Designing a minibinder against mouse progesterone receptor component 2

A phenylalanine sits in a loop of the target, the cytochrome b5 heme-binding domain of mouse membrane-associated progesterone receptor component 2. Its ring offers a binder a broad, greasy surface, and the site also holds other aromatic residues, lysines and glutamates.

The target sequence is DFSLEQLRQYDGARTPRILLAVNGKVFDVTKGSKFYGPAGPYGIFAGRDASRGLATFCLDKDALRDEYDDLSDLNAVQMESVREWEMQFKEKYDYVGRLL

The starting binder, 82 residues in three helices, is SNQAAREKAQARRAAKKAEKVLNEIVAIEKEEKAKGGSPESIENLSIAKFFLNMILKGLRKMKRPYNVENAQELIKRVKALL

The binder meets the site through helices 2 and 3. Each trial makes replacements in the parent, the best design so far. All structures and effects on binding are computational predictions, with nothing measured.

Trial 1 makes I55L, L74F and R77L, and predicted affinity stays about level with the parent's. In helix 2, Leu55 settles against the target's loop phenylalanine, Phe57. In helix 3, Phe74 keeps target Tyr42 and Leu59 but loses Pro41, which Leu77 touches as arginine did. Hydrophobic side chains seem acceptable here, without net gain. The parent stays.

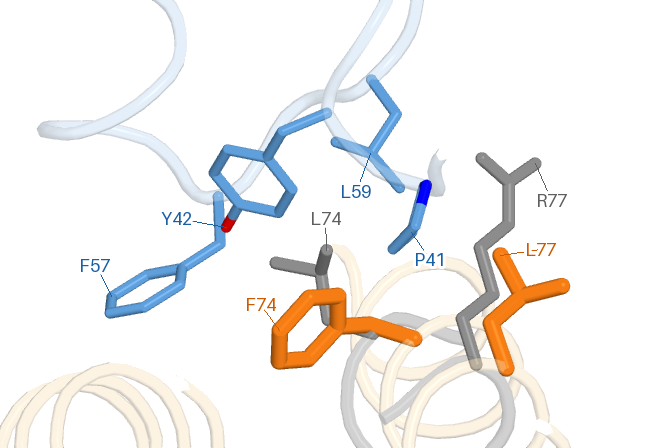
L74F and R77L near target Pro41, Tyr42 and Leu59, with old side chains gray, new ones orange and target residues blue. Each close-up shows one of several predicted models, with close polar atoms joined by dashes; the text goes by what most predictions agree on, which may be fewer bonds.

Given M54K and E73Q in trial 2, the model expects diminished binding. Binder Met54 lies against target Glu84 and Trp85; lysine keeps the tryptophan and forms a salt bridge with the glutamate. Binder residue 73 stays off the target. Burying a charge beside a ring may cost more than the bridge repays, though several contacts with target Phe57 also disappear.

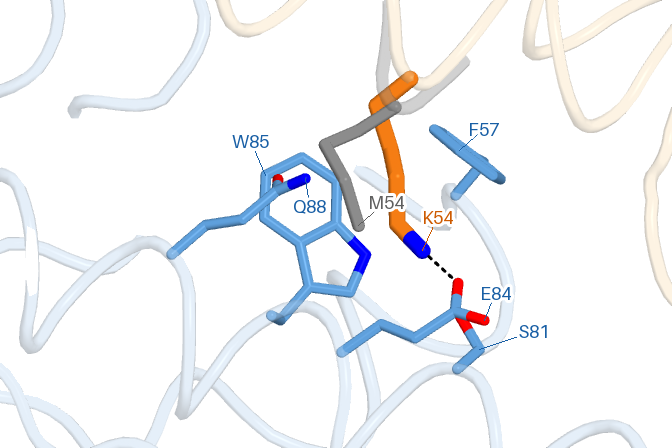
M54K beside target Glu84 and Trp85.

For trial 3, I55R and K57Y, the model expects binding to fall sharply. It cannot place this variant reliably, so only the old contacts offer clues. Binder Ile55 grazes target Phe57, and binder Lys57 pairs with target Glu84. A new charge near the ring or the loss of that pairing could be responsible.

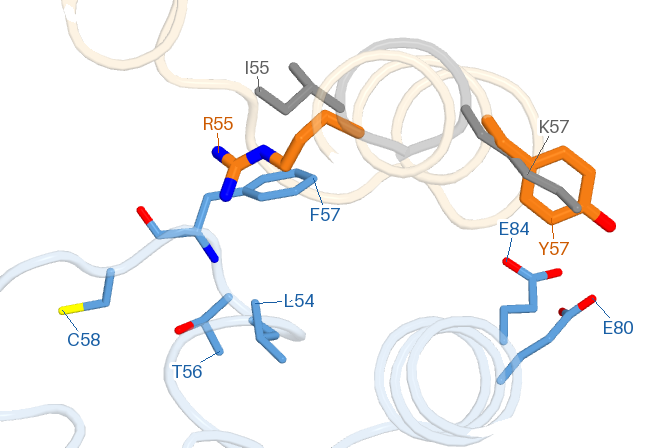
I55R and K57Y, overlaid on the parent's pose, near target Phe57 and Glu84.

Trial 4 makes E29I, F51L and P65I, and predicted affinity improves greatly. Binder Leu51 reaches the same target rings as phenylalanine did: Phe35, Tyr36, Tyr42 and Trp85. Ile29 in helix 1 makes no contact, and Ile65 only brushes target Phe57. Leucine may fit the aromatic cluster more easily, and removing proline may steady helix 2, but neither idea is tested alone. This variant becomes the parent.

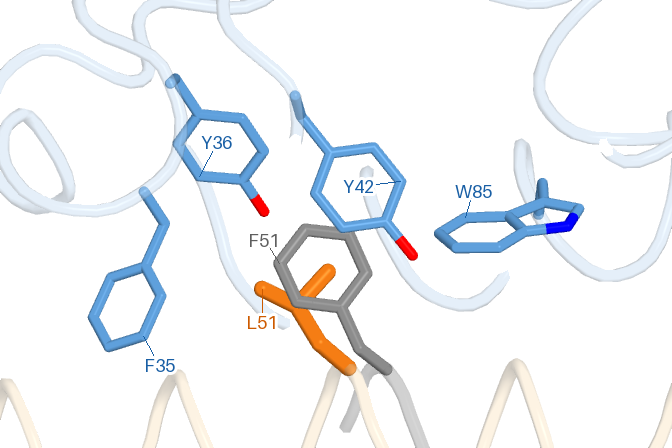
F51L among target Phe35, Tyr36, Tyr42 and Trp85.

Given S46Y and M54L in trial 5, expected binding is greatly diminished, and the binder's position becomes uncertain. In the parent, Ser46 hydrogen-bonds to target Lys92, while Met54 lies along target Glu84, Trp85 and Gln88. Tyrosine may be too bulky, or branched leucine may not follow the path of flexible methionine.

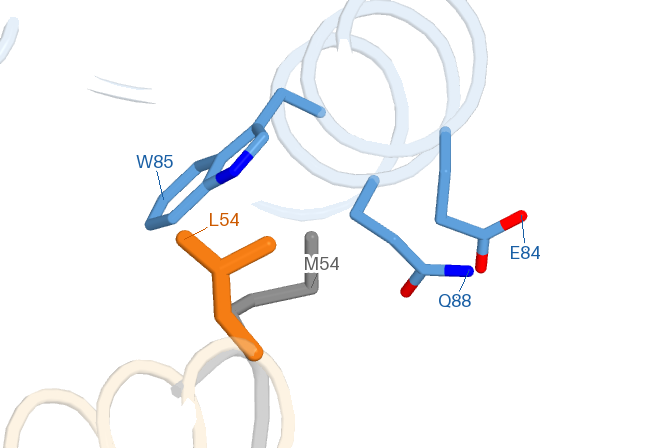
M54L, overlaid on the parent's pose, near target Glu84, Trp85 and Gln88.

For trial 6, A48V and L74A, the model expects binding to fall steeply. Binder Val48 still meets target Phe35, but Ala74 hardly reaches the patch of target Pro41, Tyr42 and Leu59 that leucine covered. Since phenylalanine was tolerated at 74, this pose probably needs bulk there, although valine may also crowd its neighbors.

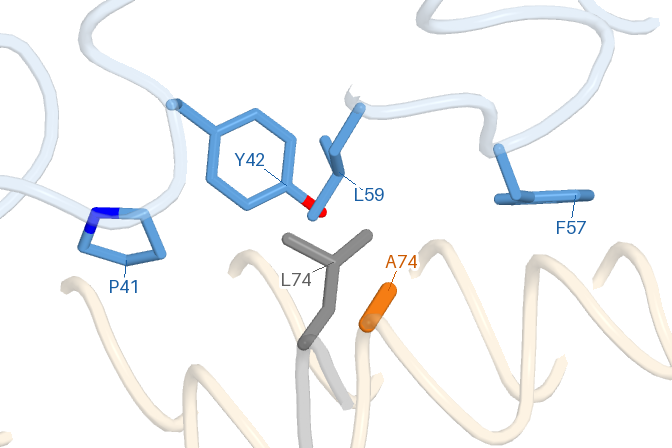
L74A facing target Pro41, Tyr42 and Leu59.

Trial 7 makes I47M and L59F, with a large predicted decline from the parent. Binder residue 47 leaves target Lys31 and Phe35 for Trp85, Phe89, Lys92 and Tyr93. Binder residue 59 loses target Phe57, and the hydrogen bond from binder Ser46 to target Lys92 goes too. The new methionine contacts apparently do not make up for the disturbance.

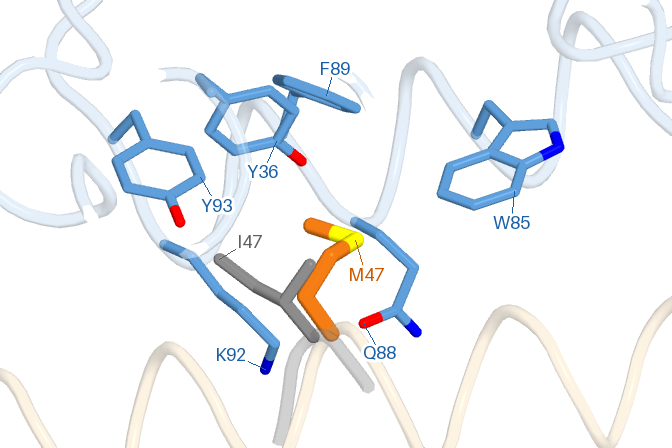
I47M near target Trp85, Phe89, Lys92 and Tyr93, with the old binder overlaid on the new pose.

Given I65G and N70Q in trial 8, the model expects weaker binding. Binder Asn70, in helix 3, touches target Phe57 and hydrogen-bonds to its backbone. The longer glutamine bonds to the backbone of target Leu59 instead and leaves the ring. Binder Gly65 only skims target Thr56, and glycine may also loosen helix 2.

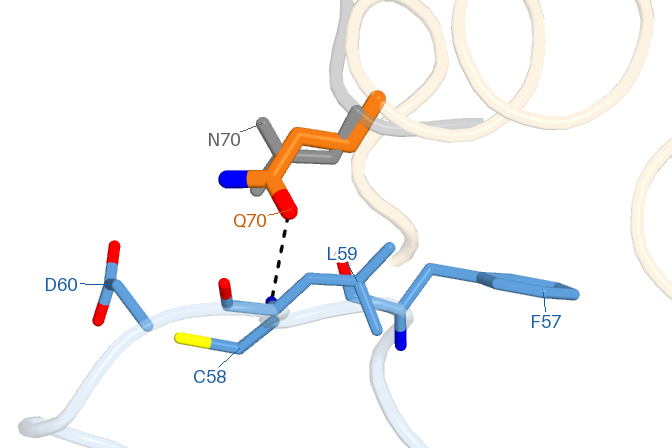
N70Q beside target Phe57 and Leu59.

For trial 9, F50D and N70L, predicted binding falls a long way. Binder Phe50 rests against target Gln88, Phe89 and Lys92. Aspartate gains a hydrogen bond to Gln88 and a salt bridge to Lys92 but abandons Phe89, while binder Leu70 forfeits the backbone bond to target Phe57. Exposed polar pairs compete with water and may be poor substitutes for a ring.

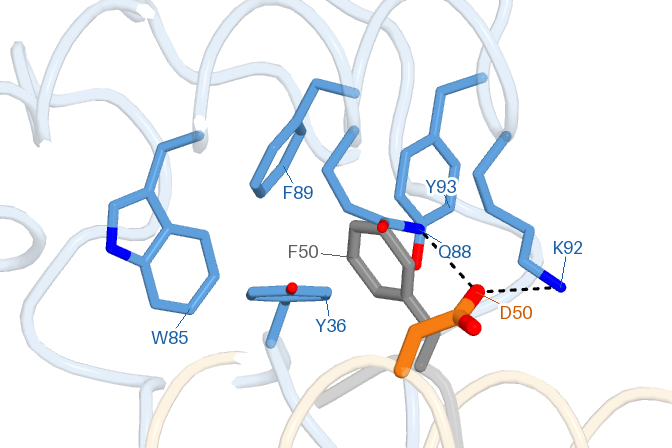
F50D near target Gln88, Phe89 and Lys92.

Trial 10 makes M62L and N67G, and predicted affinity improves on the parent's. Binder Leu62 retains only a light touch on target Phe57, and Gly67, in a loop, gives up asparagine's contacts with target Thr56 and Phe57. The pose shifts, bringing in helix 1: binder Ala18 meets target Phe57, and binder Val21 meets target Tyr42 and Leu59. The gain plausibly comes from this rearrangement, perhaps eased by a more flexible loop. This is the new parent.

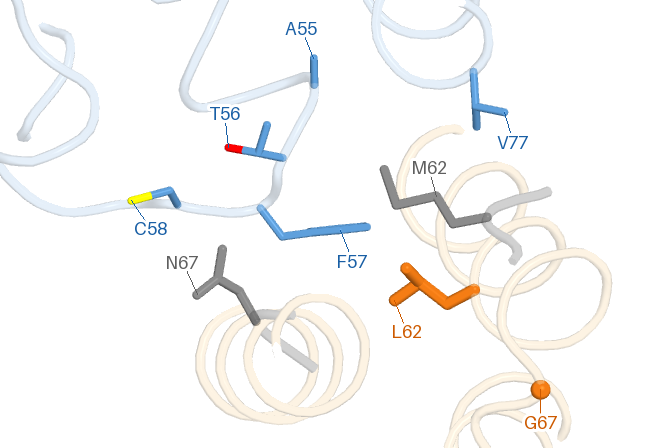
M62L and N67G near target Thr56 and Phe57.

Given K20R and K57I in trial 11, expected binding is essentially unaltered, and the parent stays. Binder residue 20 is away from the target. Binder Lys57 has already lost its salt bridge in the shifted pose, so isoleucine, which likewise just grazes target Glu84, has little to lose.

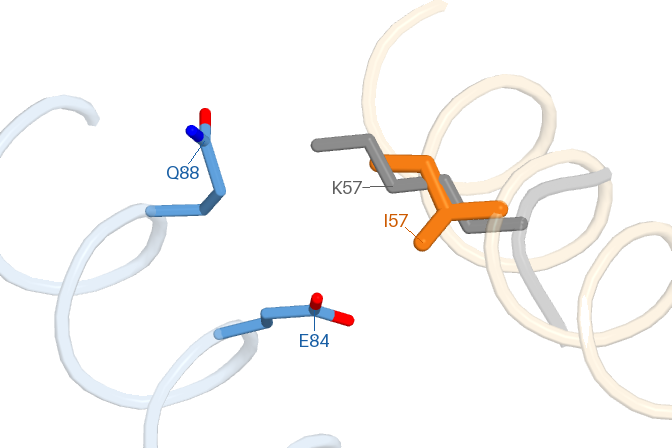
K57I near target Glu84 and Gln88.

For trial 12, A18I and G58E, the model expects binding to hold. Binder Ile18 meets target Phe57 as alanine did, and Glu58 leans on that ring and hydrogen-bonds to target Ser81. Binder Lys57 regains its bridge to target Glu84 while Lys61 loses its own to target Glu80, so gains and losses may cancel. Neither replacement is kept.

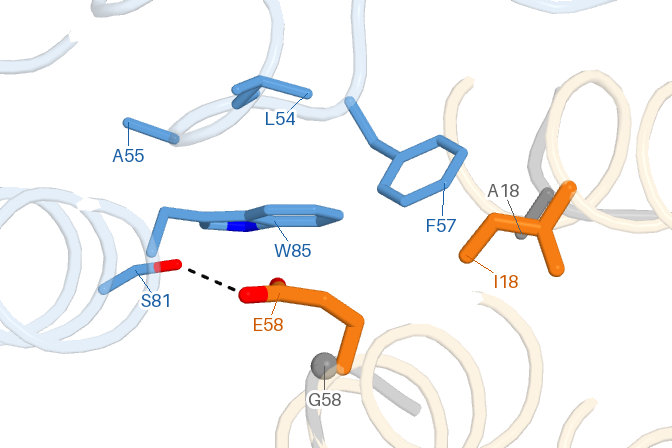
G58E and A18I near target Phe57 and Ser81.

Trial 13 makes A5E and A18I, with no real predicted departure from the parent, which stays. Binder residue 5 does not reach the target. Ile18 again touches target Phe57, but binder Ile55 loses that ring, suggesting that extra bulk merely redistributes contact.

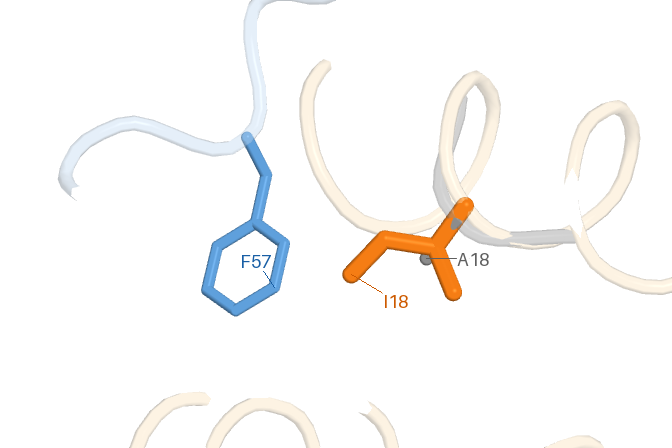
A18I against target Phe57.

Given K17A and L51H in trial 14, the model expects little change in binding. Binder Ala17 keeps lysine's contact with target Phe57. His51 loses target Phe35 but hydrogen-bonds to target Tyr36 and Tyr42, whose hydroxyls may compensate for burying a polar ring. The parent stays.

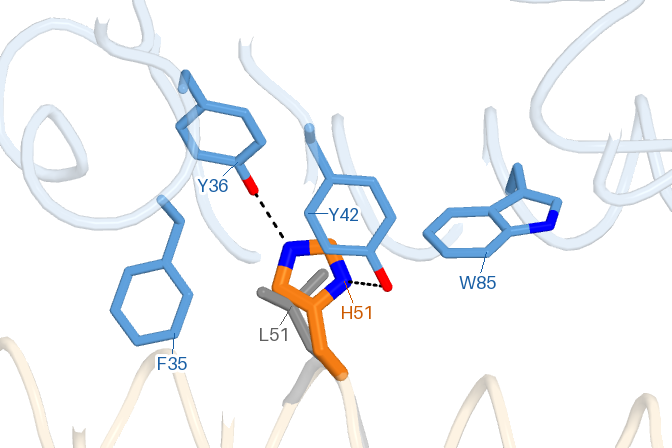
L51H among target Phe35, Tyr36, Tyr42 and Trp85.

For trial 15, E7M, E31T and L59Q, predicted binding falls sharply, and no dependable complex emerges. In the parent, Glu31 forms a salt bridge with target Lys34, while Glu7 and Leu59 lightly touch target Asn75 and Phe57, respectively. Losing the bridge could matter, as could making the binder's greasy residue 59 polar.

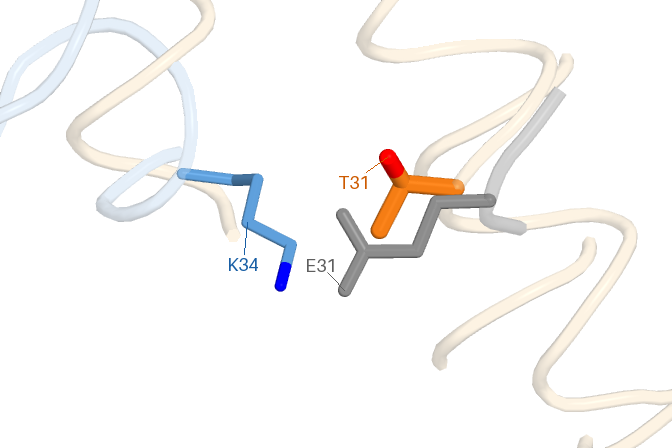
E31T, overlaid on the parent's pose, near target Lys34.

Trial 16 makes K17L and A18L, and predicted affinity is about the same, so neither is kept. Binder Leu17 moves from target Phe57 to Cys58 and Leu59. Leu18 stays on the ring, which binder Ile55 again loses. More hydrophobic bulk here seems to add little.

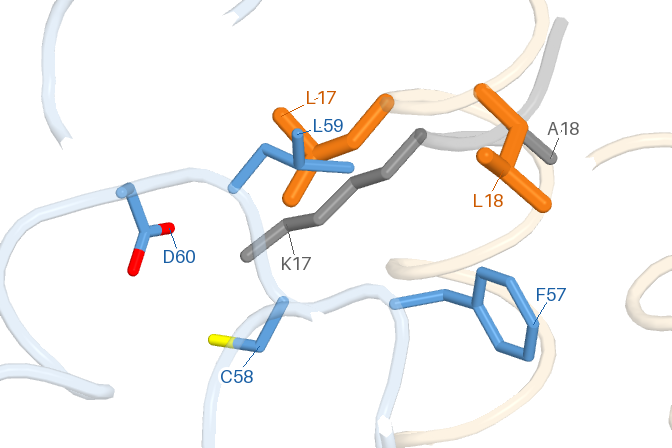
K17L and A18L along target Phe57, Cys58 and Leu59.

Given E43D and I65A in trial 17, the model expects improved binding. The shorter Asp43 loses the binder's salt bridge to target Lys31, and Ala65 touches target Val77 as isoleucine did. Binder Lys57 recovers its bridge to target Glu84, while Lys61 loses its bridge to target Glu80. Alanine may seat the helix more comfortably, but the contacts do not clearly explain the gain. This variant becomes the parent.

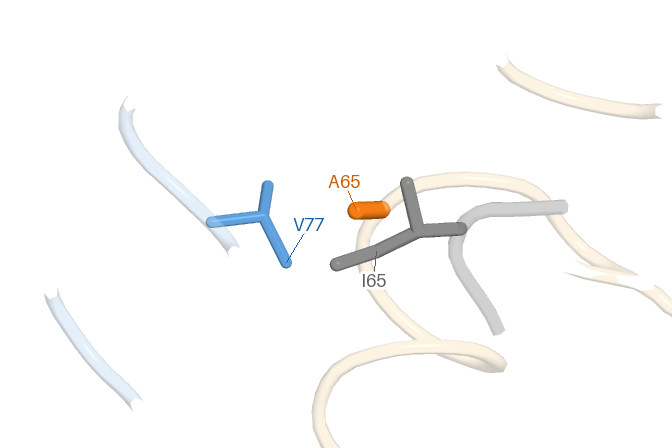
I65A beside target Val77.

For trial 18, L51H and A65I, the model expects a steep fall in binding. Binder His51 again hydrogen-bonds to target Tyr36 and Tyr42, and Ile65 still meets target Val77, but binder Lys57 loses target Glu84. Both residues were tolerated together in trial 14, so their effect appears to depend on the rest of the sequence.

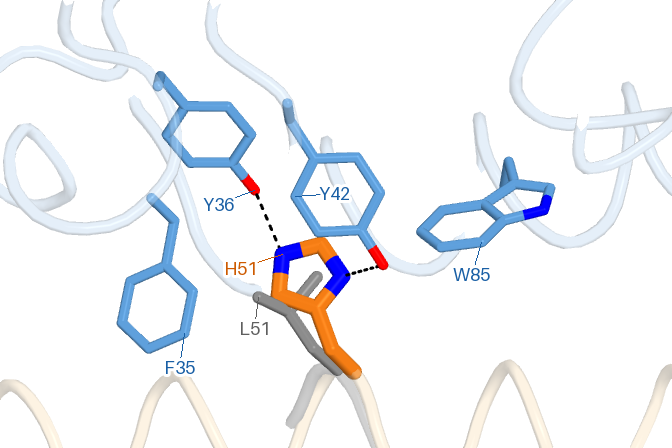
L51H with target Phe35, Tyr36, Tyr42 and Trp85.

Trial 19 makes A18I and P39A, and predicted affinity declines from the parent's. Binder Ile18 touches target Phe57, while binder Lys17 and Ile55 lose it. Residue 39, early in helix 2, contacts nothing on the target. As A18I was tolerated before, proline may matter to the binder's shape, though the parent has also changed.

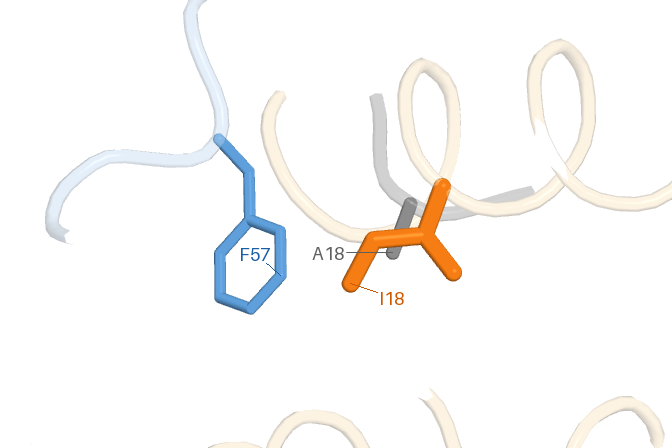
A18I next to target Phe57.

The best design is that of trial 17, carrying E29I, E43D, F51L, M62L, P65A and N67G. It has a confidently modelled interface and is predicted to bind far better than the start.

Its sequence is SNQAAREKAQARRAAKKAEKVLNEIVAIIKEEKAKGGSPESIDNLSIAKFLLNMILKGLRKLKRAYGVENAQELIKRVKALL

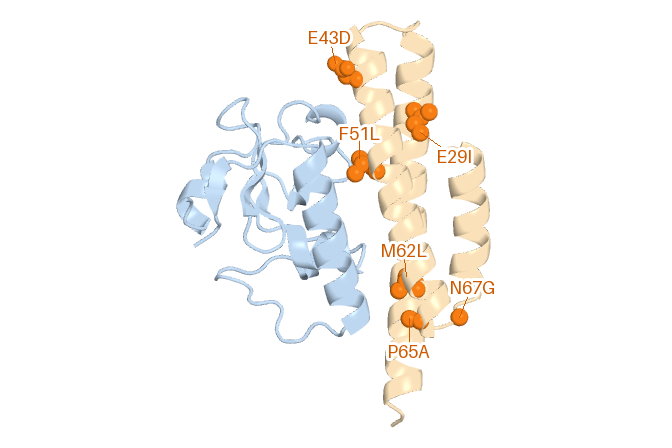
The final complex, with the target pale blue, the binder pale orange and side chains that differ from the start as orange spheres.

The predictions favor a binder that covers the target's aromatic residues with moderately sized hydrophobic side chains, here from helices 1 and 2. Binder Ile28, Ile47, Ala48 and Leu51 surround target Phe35; Val21 and Leu51 cover target Tyr42; and Lys17, Ala18 and Ile55 meet target Phe57. Binder Phe50 supplies a ring against target Phe89 and Lys92, and flexible Met54 lies along target Trp85. At the edges, the favored design sets acidic Glu31 and Glu32 against target Lys34, Lys57 against target Glu84, small polar Ser46 against target Lys92, and Ala65 against target Val77.

Because replacements came in groups, the cautions are inferences. The predictions disfavor variants with charge at binder positions 50, 54 or 55, a bulky ring at 46, or a substitute for Leu59. Enlarging Ala18 brings no predicted gain, and new hydrogen bonds or salt bridges are no reason to give up hydrophobic cover.